# Minibinder variants against a Leptospira globin

The target was a globin from Leptospira.

Target sequence: MNSLTKNQTQSLSESFEIINLDKVKFAELVFAFLKFNHPKYENIFNNVKIEDVRSFMGSVREVVTSSSHDFLFPKAIRNFGSECLKICGRPEDILHLEKAWSFGMEEWLGPWHTLEIEESWKEVFNITYLSFTETLQWS

Starting binder sequence: SAAEDEAEDPPADRGLPPEEKLARKVARLKAIFERLASRAKSPEHERRLGAQLIINEKIVYKRAGVPFN

The predicted pose of the binder on its target:
């Protein structure tokens, strides 16, 4: 089972604290990068309801808060993956969202951004993608 | 709005008076700044971290409806 280091969980927690100052605006920034990089997502802003943003960002919060708990983390990862699929449609396209997330984090954090923060979120997306690959292999 | 408040609050802050929620959010930002500043490689790096702290504090105050400084 993939897990995060203590430094990675701290990086997630601290960076999420900054995201959560205005998570709707942060999500809009990520979706703007997603659309810019991949025009097929063009309708993200026009059709996204506050409830959808809250659901997605709530799943992110659960990943962060469960990241040090062996029991809770796999469930949080699966739920986060389900939310990612609502946006991307296919597991292989989750990497589009990962890149948009990275651009959003860099823009949002500015000088507070660190390589460890970037690597920690990339690992979350990697674990999430692998959870679909492992699931498909078992079914 | 109630939906925005619920979505933004950490569990430990739920039910607290708005002024106390504001103070706790600012305290968390300052704690993050202190950790980053302790590893700053130069006075210039520390100054940039402080400038970003101010930006983040302004967001917290704006969303709380409280004037910043």
């Amino acid at each position: 089972m993939n897990s995060l280091t203590k430094n990675q969980t701290q990086s997630l927690s601290e960076s999420f604290e900054i995201i959560n100052l205005d998570k709707v605006k942060f999500a809009e920034l990520v979706f703007a990068f997603l659309k810019f990089n991949h025009p097929k997502y063009e309708n993200i802003f026009n059709n996204v309801k506050i409830e959808d943003v809250r659901s997605f960002m709530g799943s992110v919060r659960e990943v962060v808060t469960s990241s040090s708990h062996d029991f809770l983390f796999p469930k949080a990862i699966r739920n986060f993956g389900s939310e990612c699929l609502k946006i991307c449609g296919r597991p292989e396209d989750i990497l589009h969202l990962e890149k948009a997330w990275s651009f959003g984090m860099e823009e949002w954090l500015g000088p507070w951004h660190t390589l460890e923060i970037e690597e920690s979120w990339k690992e979350v997306f990697n674990i999430t993608y692998l959870s679909f690959t492992e699931t498909l292999q078992w079914s | 709005s109630a939906a925005e408040d619920e979505a933004e609050d950490p569990p430990a802050d739920r039910g607290l008076p708005p002024e106390e929620k504001l103070a706790r959010k600012v305290a968390r930002l300052k704690a993050i700044f202190e950790r980053l500043a302790s590893r700053a490689k130069s006075p210039e790096h520390e100054r940039r971290l402080g400038a970003q702290l101010i930006i983040n504090e302004k967001i917290v105050y704006k969303r709380a409806g409280v004037p910043f400084n």

All structures and binding outcomes described here came from computed models of the interface, not from measurements.

## The first helix and the target's basic patch

The first variant carried aspartate in place of the binder's Glu8, and the takeaway was a large predicted improvement in binding. From helix 1, glutamate had only grazed target Asn20 and Lys23. Aspartate settled against both and formed salt bridges with target Lys23 and Arg61. Being one methylene shorter, it probably held its negative charge in a better position between these basic residues. This variant became the parent sequence.

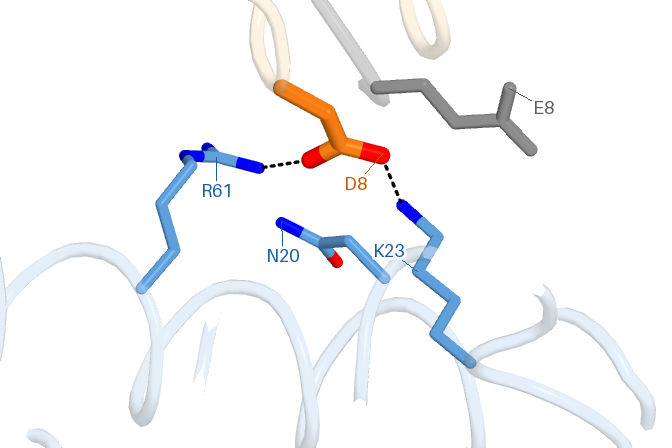
Aspartate (orange) in place of Glu8 (gray), with the old binder laid onto the new pose and target Asn20, Lys23 and Arg61 in blue. Only one of the repeated predictions is pictured each time, with dashes for its possible hydrogen bonds; the description keeps to bonds found in a majority of the models.

## The helices facing target Trp112 and Leu21

With phenylalanine in place of Leu49, the predicted binding outlook was strongly negative. Leucine, on helix 3, had rested against target Pro111 and Trp112 and made a backbone hydrogen bond to the latter. The variant could not be placed reliably on the target, perhaps because a rigid ring suited this site less well. The parent sequence was retained.

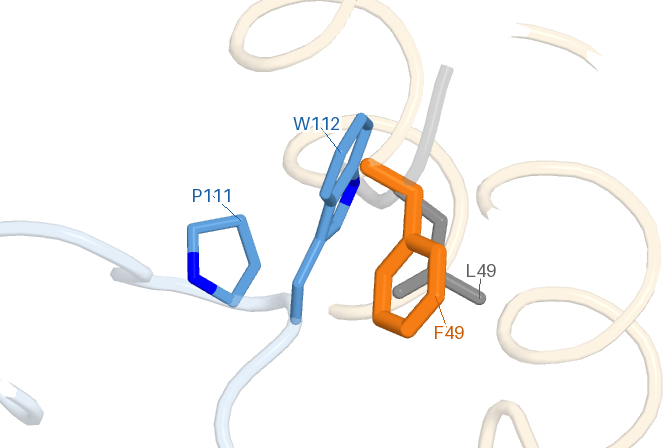
Phenylalanine in place of Leu49, with target Pro111 and Trp112.

Following two mutations, glycine in place of Ser42 and alanine in place of Val60, the binder was predicted to bind more strongly. Loop position 42 made no lasting target contact, and position 60 on helix 3 only brushed target Leu21, before and after. Elsewhere, binder Lys25 and Leu29 gained contact with Leu21, while binder Arg63 lost its hydrogen bond to that residue's backbone. The helices may have settled differently around Leu21, but neither mutation could be credited alone. Both entered the parent sequence.

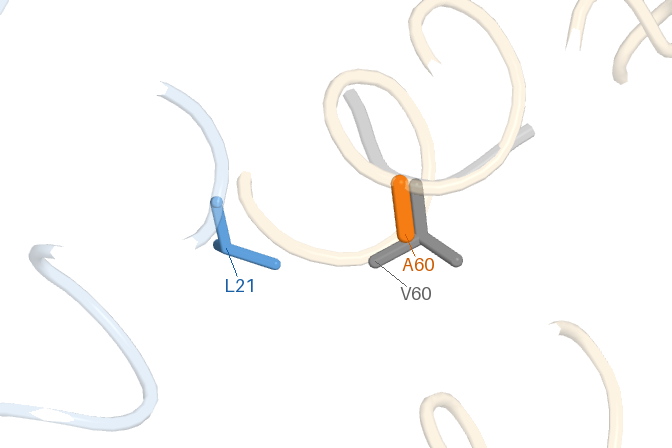
Alanine in place of Val60, with target Leu21.

For alanine in place of Leu36 together with phenylalanine in place of Leu49, the takeaway was that predicted binding deteriorated sharply. Position 36, on helix 2, still met target Trp112, and position 49 kept all its interactions, so the contacts did not explain the loss. Phenylalanine had already fared badly alone, leaving the effect of alanine unresolved. Neither was kept.

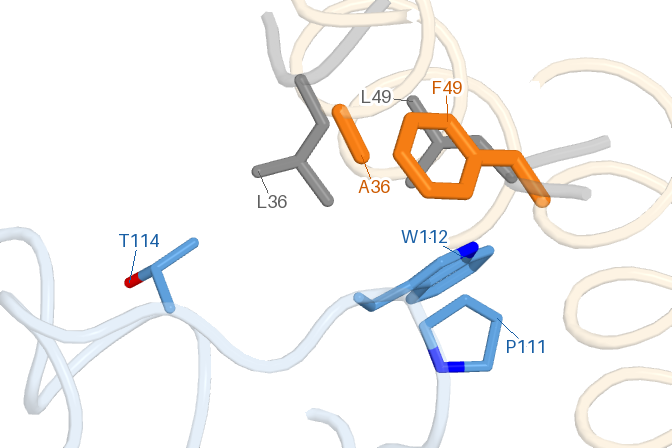
Phenylalanine in place of Leu49 and alanine in place of Leu36, with target Pro111, Trp112 and Thr114.

Tyrosine in place of Arg63 gave a much poorer computed binding outlook and was set aside. Arginine on helix 3 had lain against target Asp22, whereas the variant yielded no dependable complex. The bulky ring may have fitted poorly there, although a positive charge beside an acidic residue was also removed.

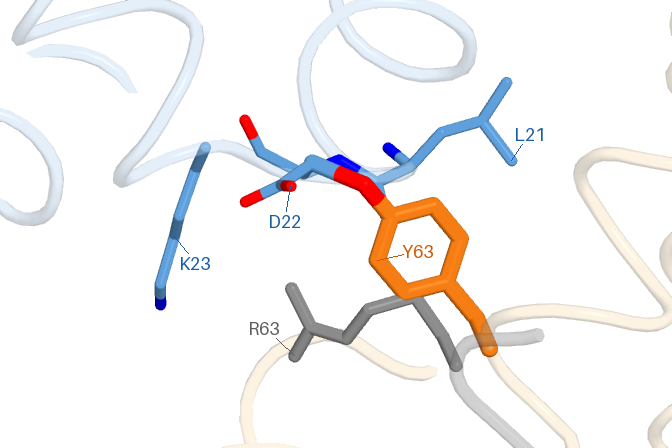
Tyrosine in place of Arg63, with target Leu21, Asp22 and Lys23.

With tyrosine in place of Leu29, the binder was expected to bind more weakly. Leucine on helix 2 had contacted target Leu21, and tyrosine reached target Glu17 and Ile18 as well. Binder Lys25 exchanged its Leu21 contact for a salt bridge with Glu17, and binder Arg63 regained its hydrogen bond, but binder Arg28 and Ile32 lost their packing against Glu17. The larger ring apparently gained contacts at its neighbors' expense, and it was not adopted.

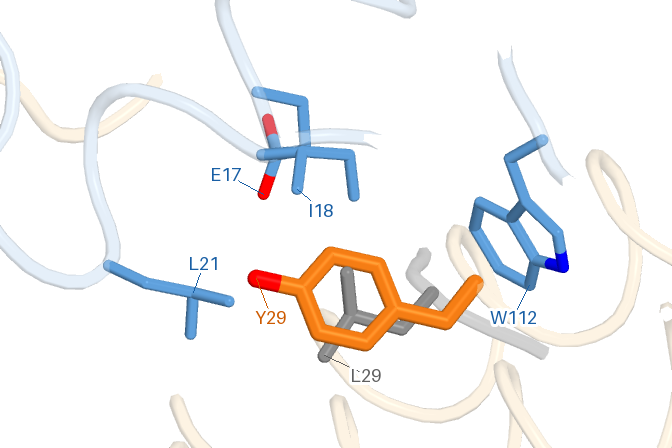
Tyrosine in place of Leu29, with target Glu17, Ile18, Leu21 and Trp112.

## The charged contacts and the surroundings of target Leu21

The takeaway for glutamate in place of Asp8, combined with aspartate in place of the binder's Ala23, was a steep fall in predicted binding. Glutamate still touched target Lys23 but lacked Asp8's salt bridges and its backbone hydrogen bond to target Asn20. Binder position 23, on helix 2, stayed clear of the target, and a new contact between binder Gln52 and target Leu109 did not compensate. Given the first variant, the reversion at position 8 probably contributed. The parent sequence stood.

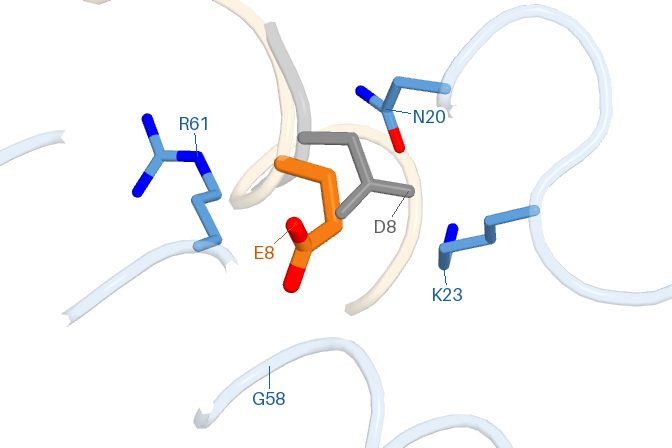
Glutamate in place of Asp8, with target Asn20, Lys23, Gly58 and Arg61.

For aspartate in place of Pro10, the predicted binding outlook was roughly neutral. Neither residue made a persistent target contact from this loop, which may explain the tolerance. Proline stayed in the parent sequence.

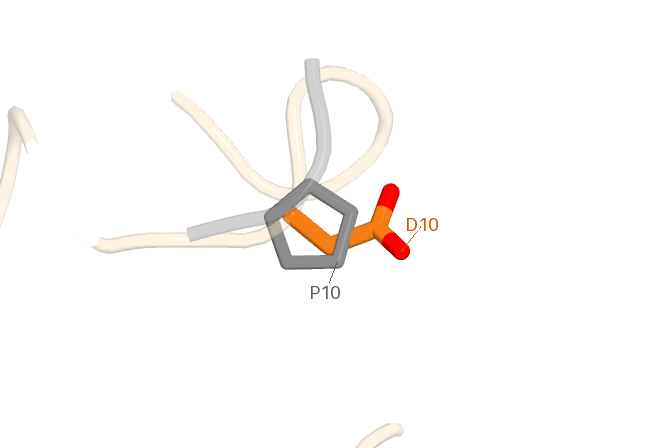
Aspartate in place of Pro10, with no target residue near enough to be drawn.

Given alanine in place of Leu29, the binder was predicted to bind far more weakly, and the mutation was dropped. No reliable bound arrangement emerged. A methyl group was probably too short to reproduce leucine's hydrophobic contact with target Leu21. Together with the tyrosine variant, this suggested a preference for a nonpolar side chain of intermediate size.

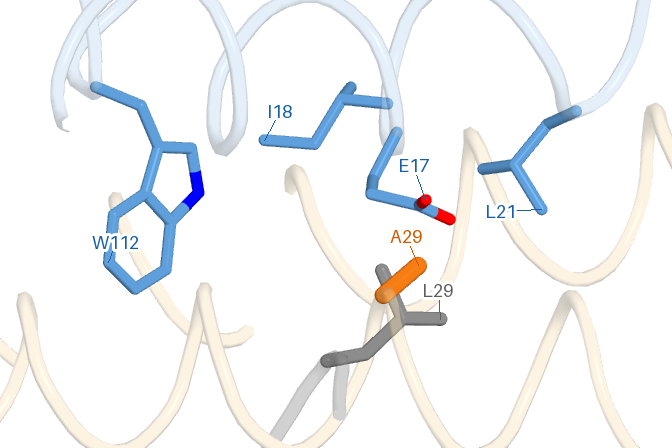
Alanine in place of Leu29, with target Glu17, Ile18, Leu21 and Trp112.

With tyrosine in place of Ala64, the takeaway was a large decline in modelled binding, so alanine was retained. This helix 3 residue had made no consistent target contact, yet the variant could not be positioned with confidence. The contacts offered no explanation, though a large ring might have disturbed the binder's own packing.

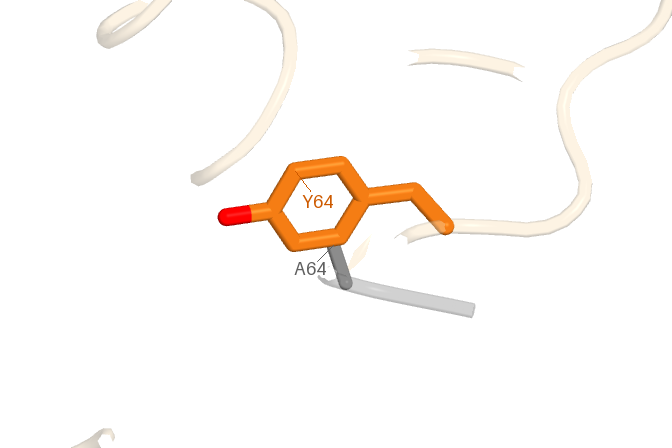
Tyrosine in place of Ala64, with no target residue close enough to show.

Tyrosine in place of Phe33, paired with alanine in place of Arg63, left the computed binding outlook about the same. Either ring at position 33 on helix 2 lay against target Trp112. Ala63 gave up the contact with target Asp22 and only skimmed target Leu21. Unless the mutations offset each other, arginine was dispensable, and the earlier loss with Tyr63 more likely reflected the ring than the missing charge. The pair was not carried forward.

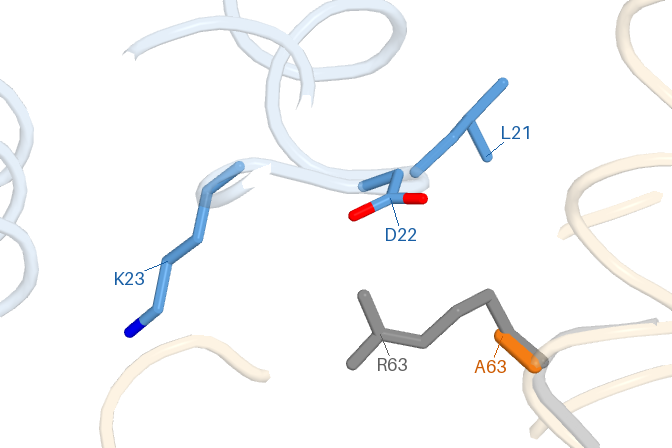
Alanine in place of Arg63, with target Leu21, Asp22 and Lys23.

Following the introduction of lysine in place of Asp8, the binder was expected to bind much more weakly. Lysine touched target Arg61 and made a backbone hydrogen bond to it, but the salt bridges and the contacts with target Asn20 and Lys23 disappeared. Binder Glu4 also lost its packing against target Arg54. A positive charge was presumably repelled by this basic patch, and Asp8 remained.

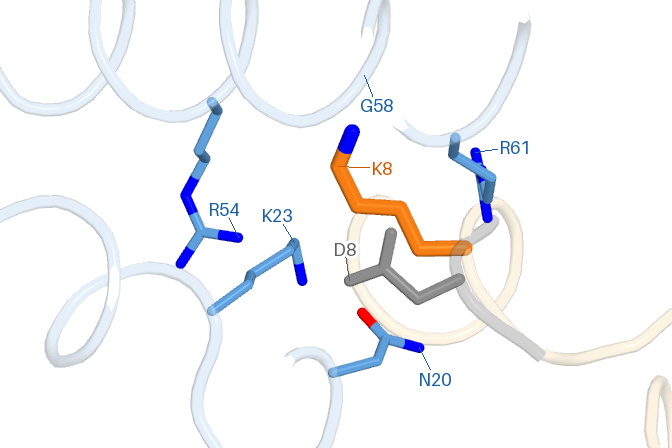
Lysine in place of Asp8, with target Asn20, Lys23, Arg54 and Arg61.

## The packing around target Pro111 and Trp112

For methionine in place of Arg48, the takeaway was that predicted binding deteriorated greatly. Arginine on helix 3 had leaned on target Pro111, and the variant gave no trustworthy complex. Methionine also offers a long, flexible chain, so arginine's charge or reach may have mattered in a way the contacts did not reveal. Arginine was kept.

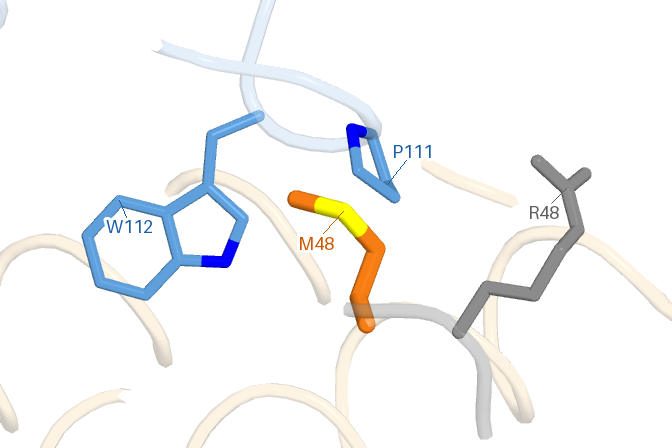
Methionine in place of Arg48, laid onto the earlier design's pose, with target Pro111 and Trp112.

With valine in place of both Ile32 and Leu49, the modelled binding outlook was strongly negative. Ile32 on helix 2 had spanned target Glu14, Glu17 and Trp112, while Leu49 had met target Pro111 and Trp112. The variant's placement was uncertain. Shortening both side chains plausibly loosened the packing around the tryptophan, but their effects could not be separated, and both mutations were discarded.

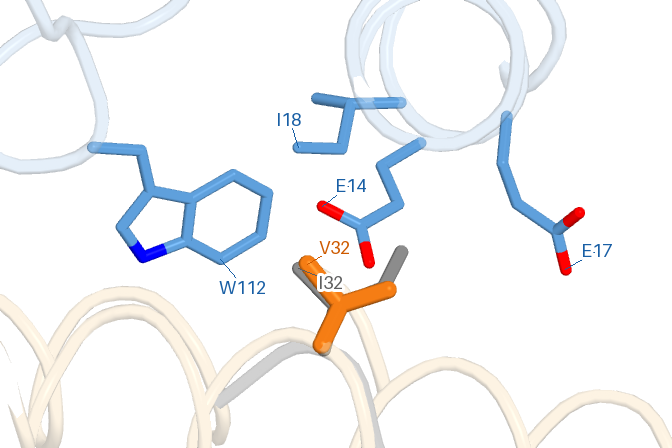
Valine in place of Ile32, with target Glu14, Glu17, Ile18 and Trp112.

Carrying alanine in place of Leu53, the binder was predicted to hold the target far more weakly. Leucine on helix 3 had pressed against target Trp112, and without it no convincing complex formed in the model. Alanine probably left part of the indole ring uncovered. The parent sequence was unchanged.

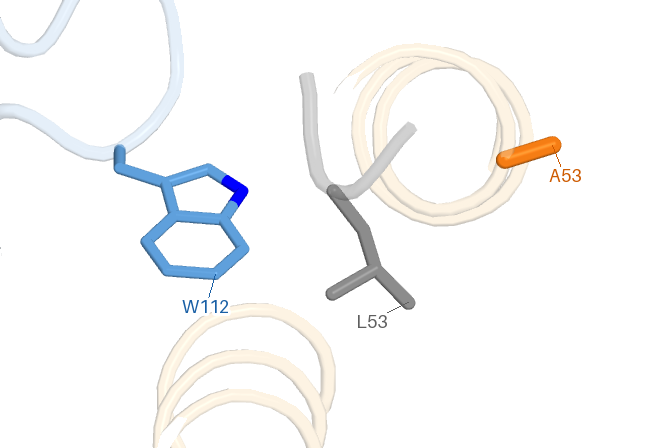
Alanine in place of Leu53, laid onto the earlier design's pose, with target Trp112.

The takeaway for glutamine in place of Leu36, with leucine in place of Arg48, was a severe loss of predicted binding. The original residues had contacted target Trp112 and Pro111, respectively, and the variant found no well-defined position. A polar amide beside the indole, the removal of arginine, or both could have been responsible. Neither mutation was retained.

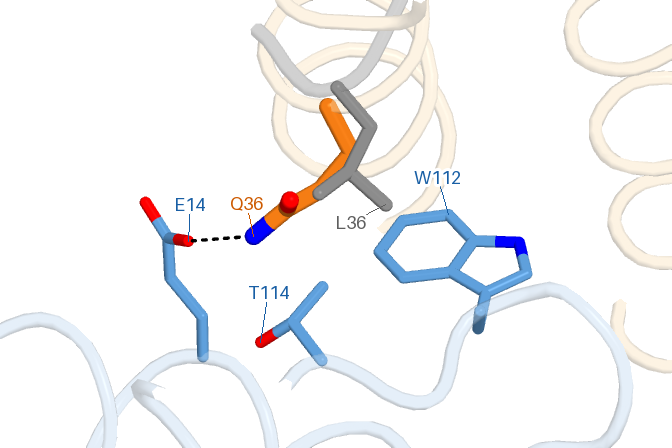
Glutamine in place of Leu36, with target Glu14, Trp112 and Thr114.

Histidine in place of Ile32 made the computed binding outlook much worse and was also rejected. The bound arrangement could not be predicted reliably. A flat, polar imidazole was probably a poor substitute for the branched hydrocarbon that had fitted against target Glu14, Glu17 and Trp112.

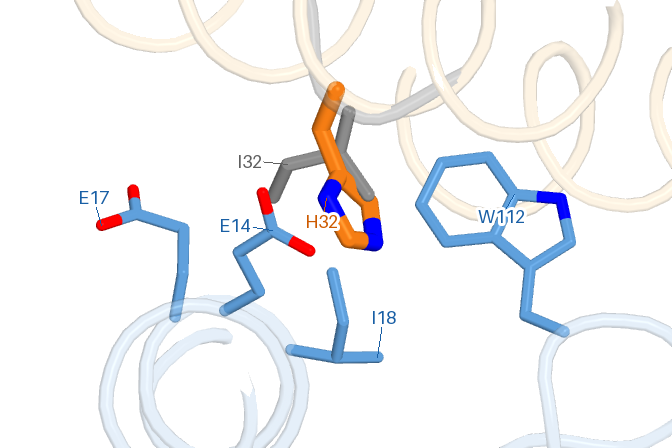
Histidine in place of Ile32, laid onto the earlier design's pose, with target Glu14, Glu17, Ile18 and Trp112.

## The whole interface

The best design carried aspartate in place of Glu8, glycine in place of Ser42 and alanine in place of Val60. Its interface was modelled with confidence, and its predicted binding was far better than that of the starting binder.

Final binder sequence: SAAEDEADDPPADRGLPPEEKLARKVARLKAIFERLASRAKGPEHERRLGAQLIINEKIAYKRAGVPFN

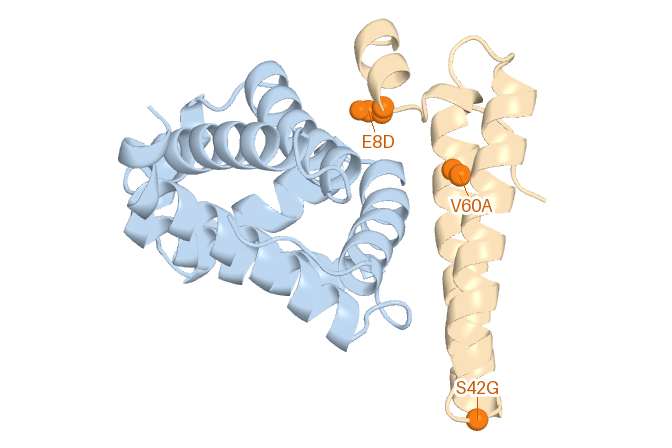
The final complex, with the target in pale blue, the binder in pale orange and side chains that differ from the start as orange spheres.

The predictions favored a binder that surrounded target Trp112 with nonpolar Ile32, Phe33, Leu36, Leu49 and Leu53, while binder Arg48 and Gln52 covered the adjacent Pro111. A second cluster, binder Lys25, Leu29, Asn56 and Ile59, gathered around target Leu21, with leucine the best residue tried at position 29.

They also favored complementary charges. The short acidic side chain of binder Asp8 paired with target Lys23 and Arg61, and binder Glu4 and Asp5 paired with target Arg54. Binder Arg28, Arg35 and Arg39 met target Glu17, Glu14 and Glu116, respectively.

The predictions argued against a longer or positive side chain at binder position 8, alanine at 29 or 53, methionine at 48, and the aromatic rings tried at 29, 32, 49, 63 and 64.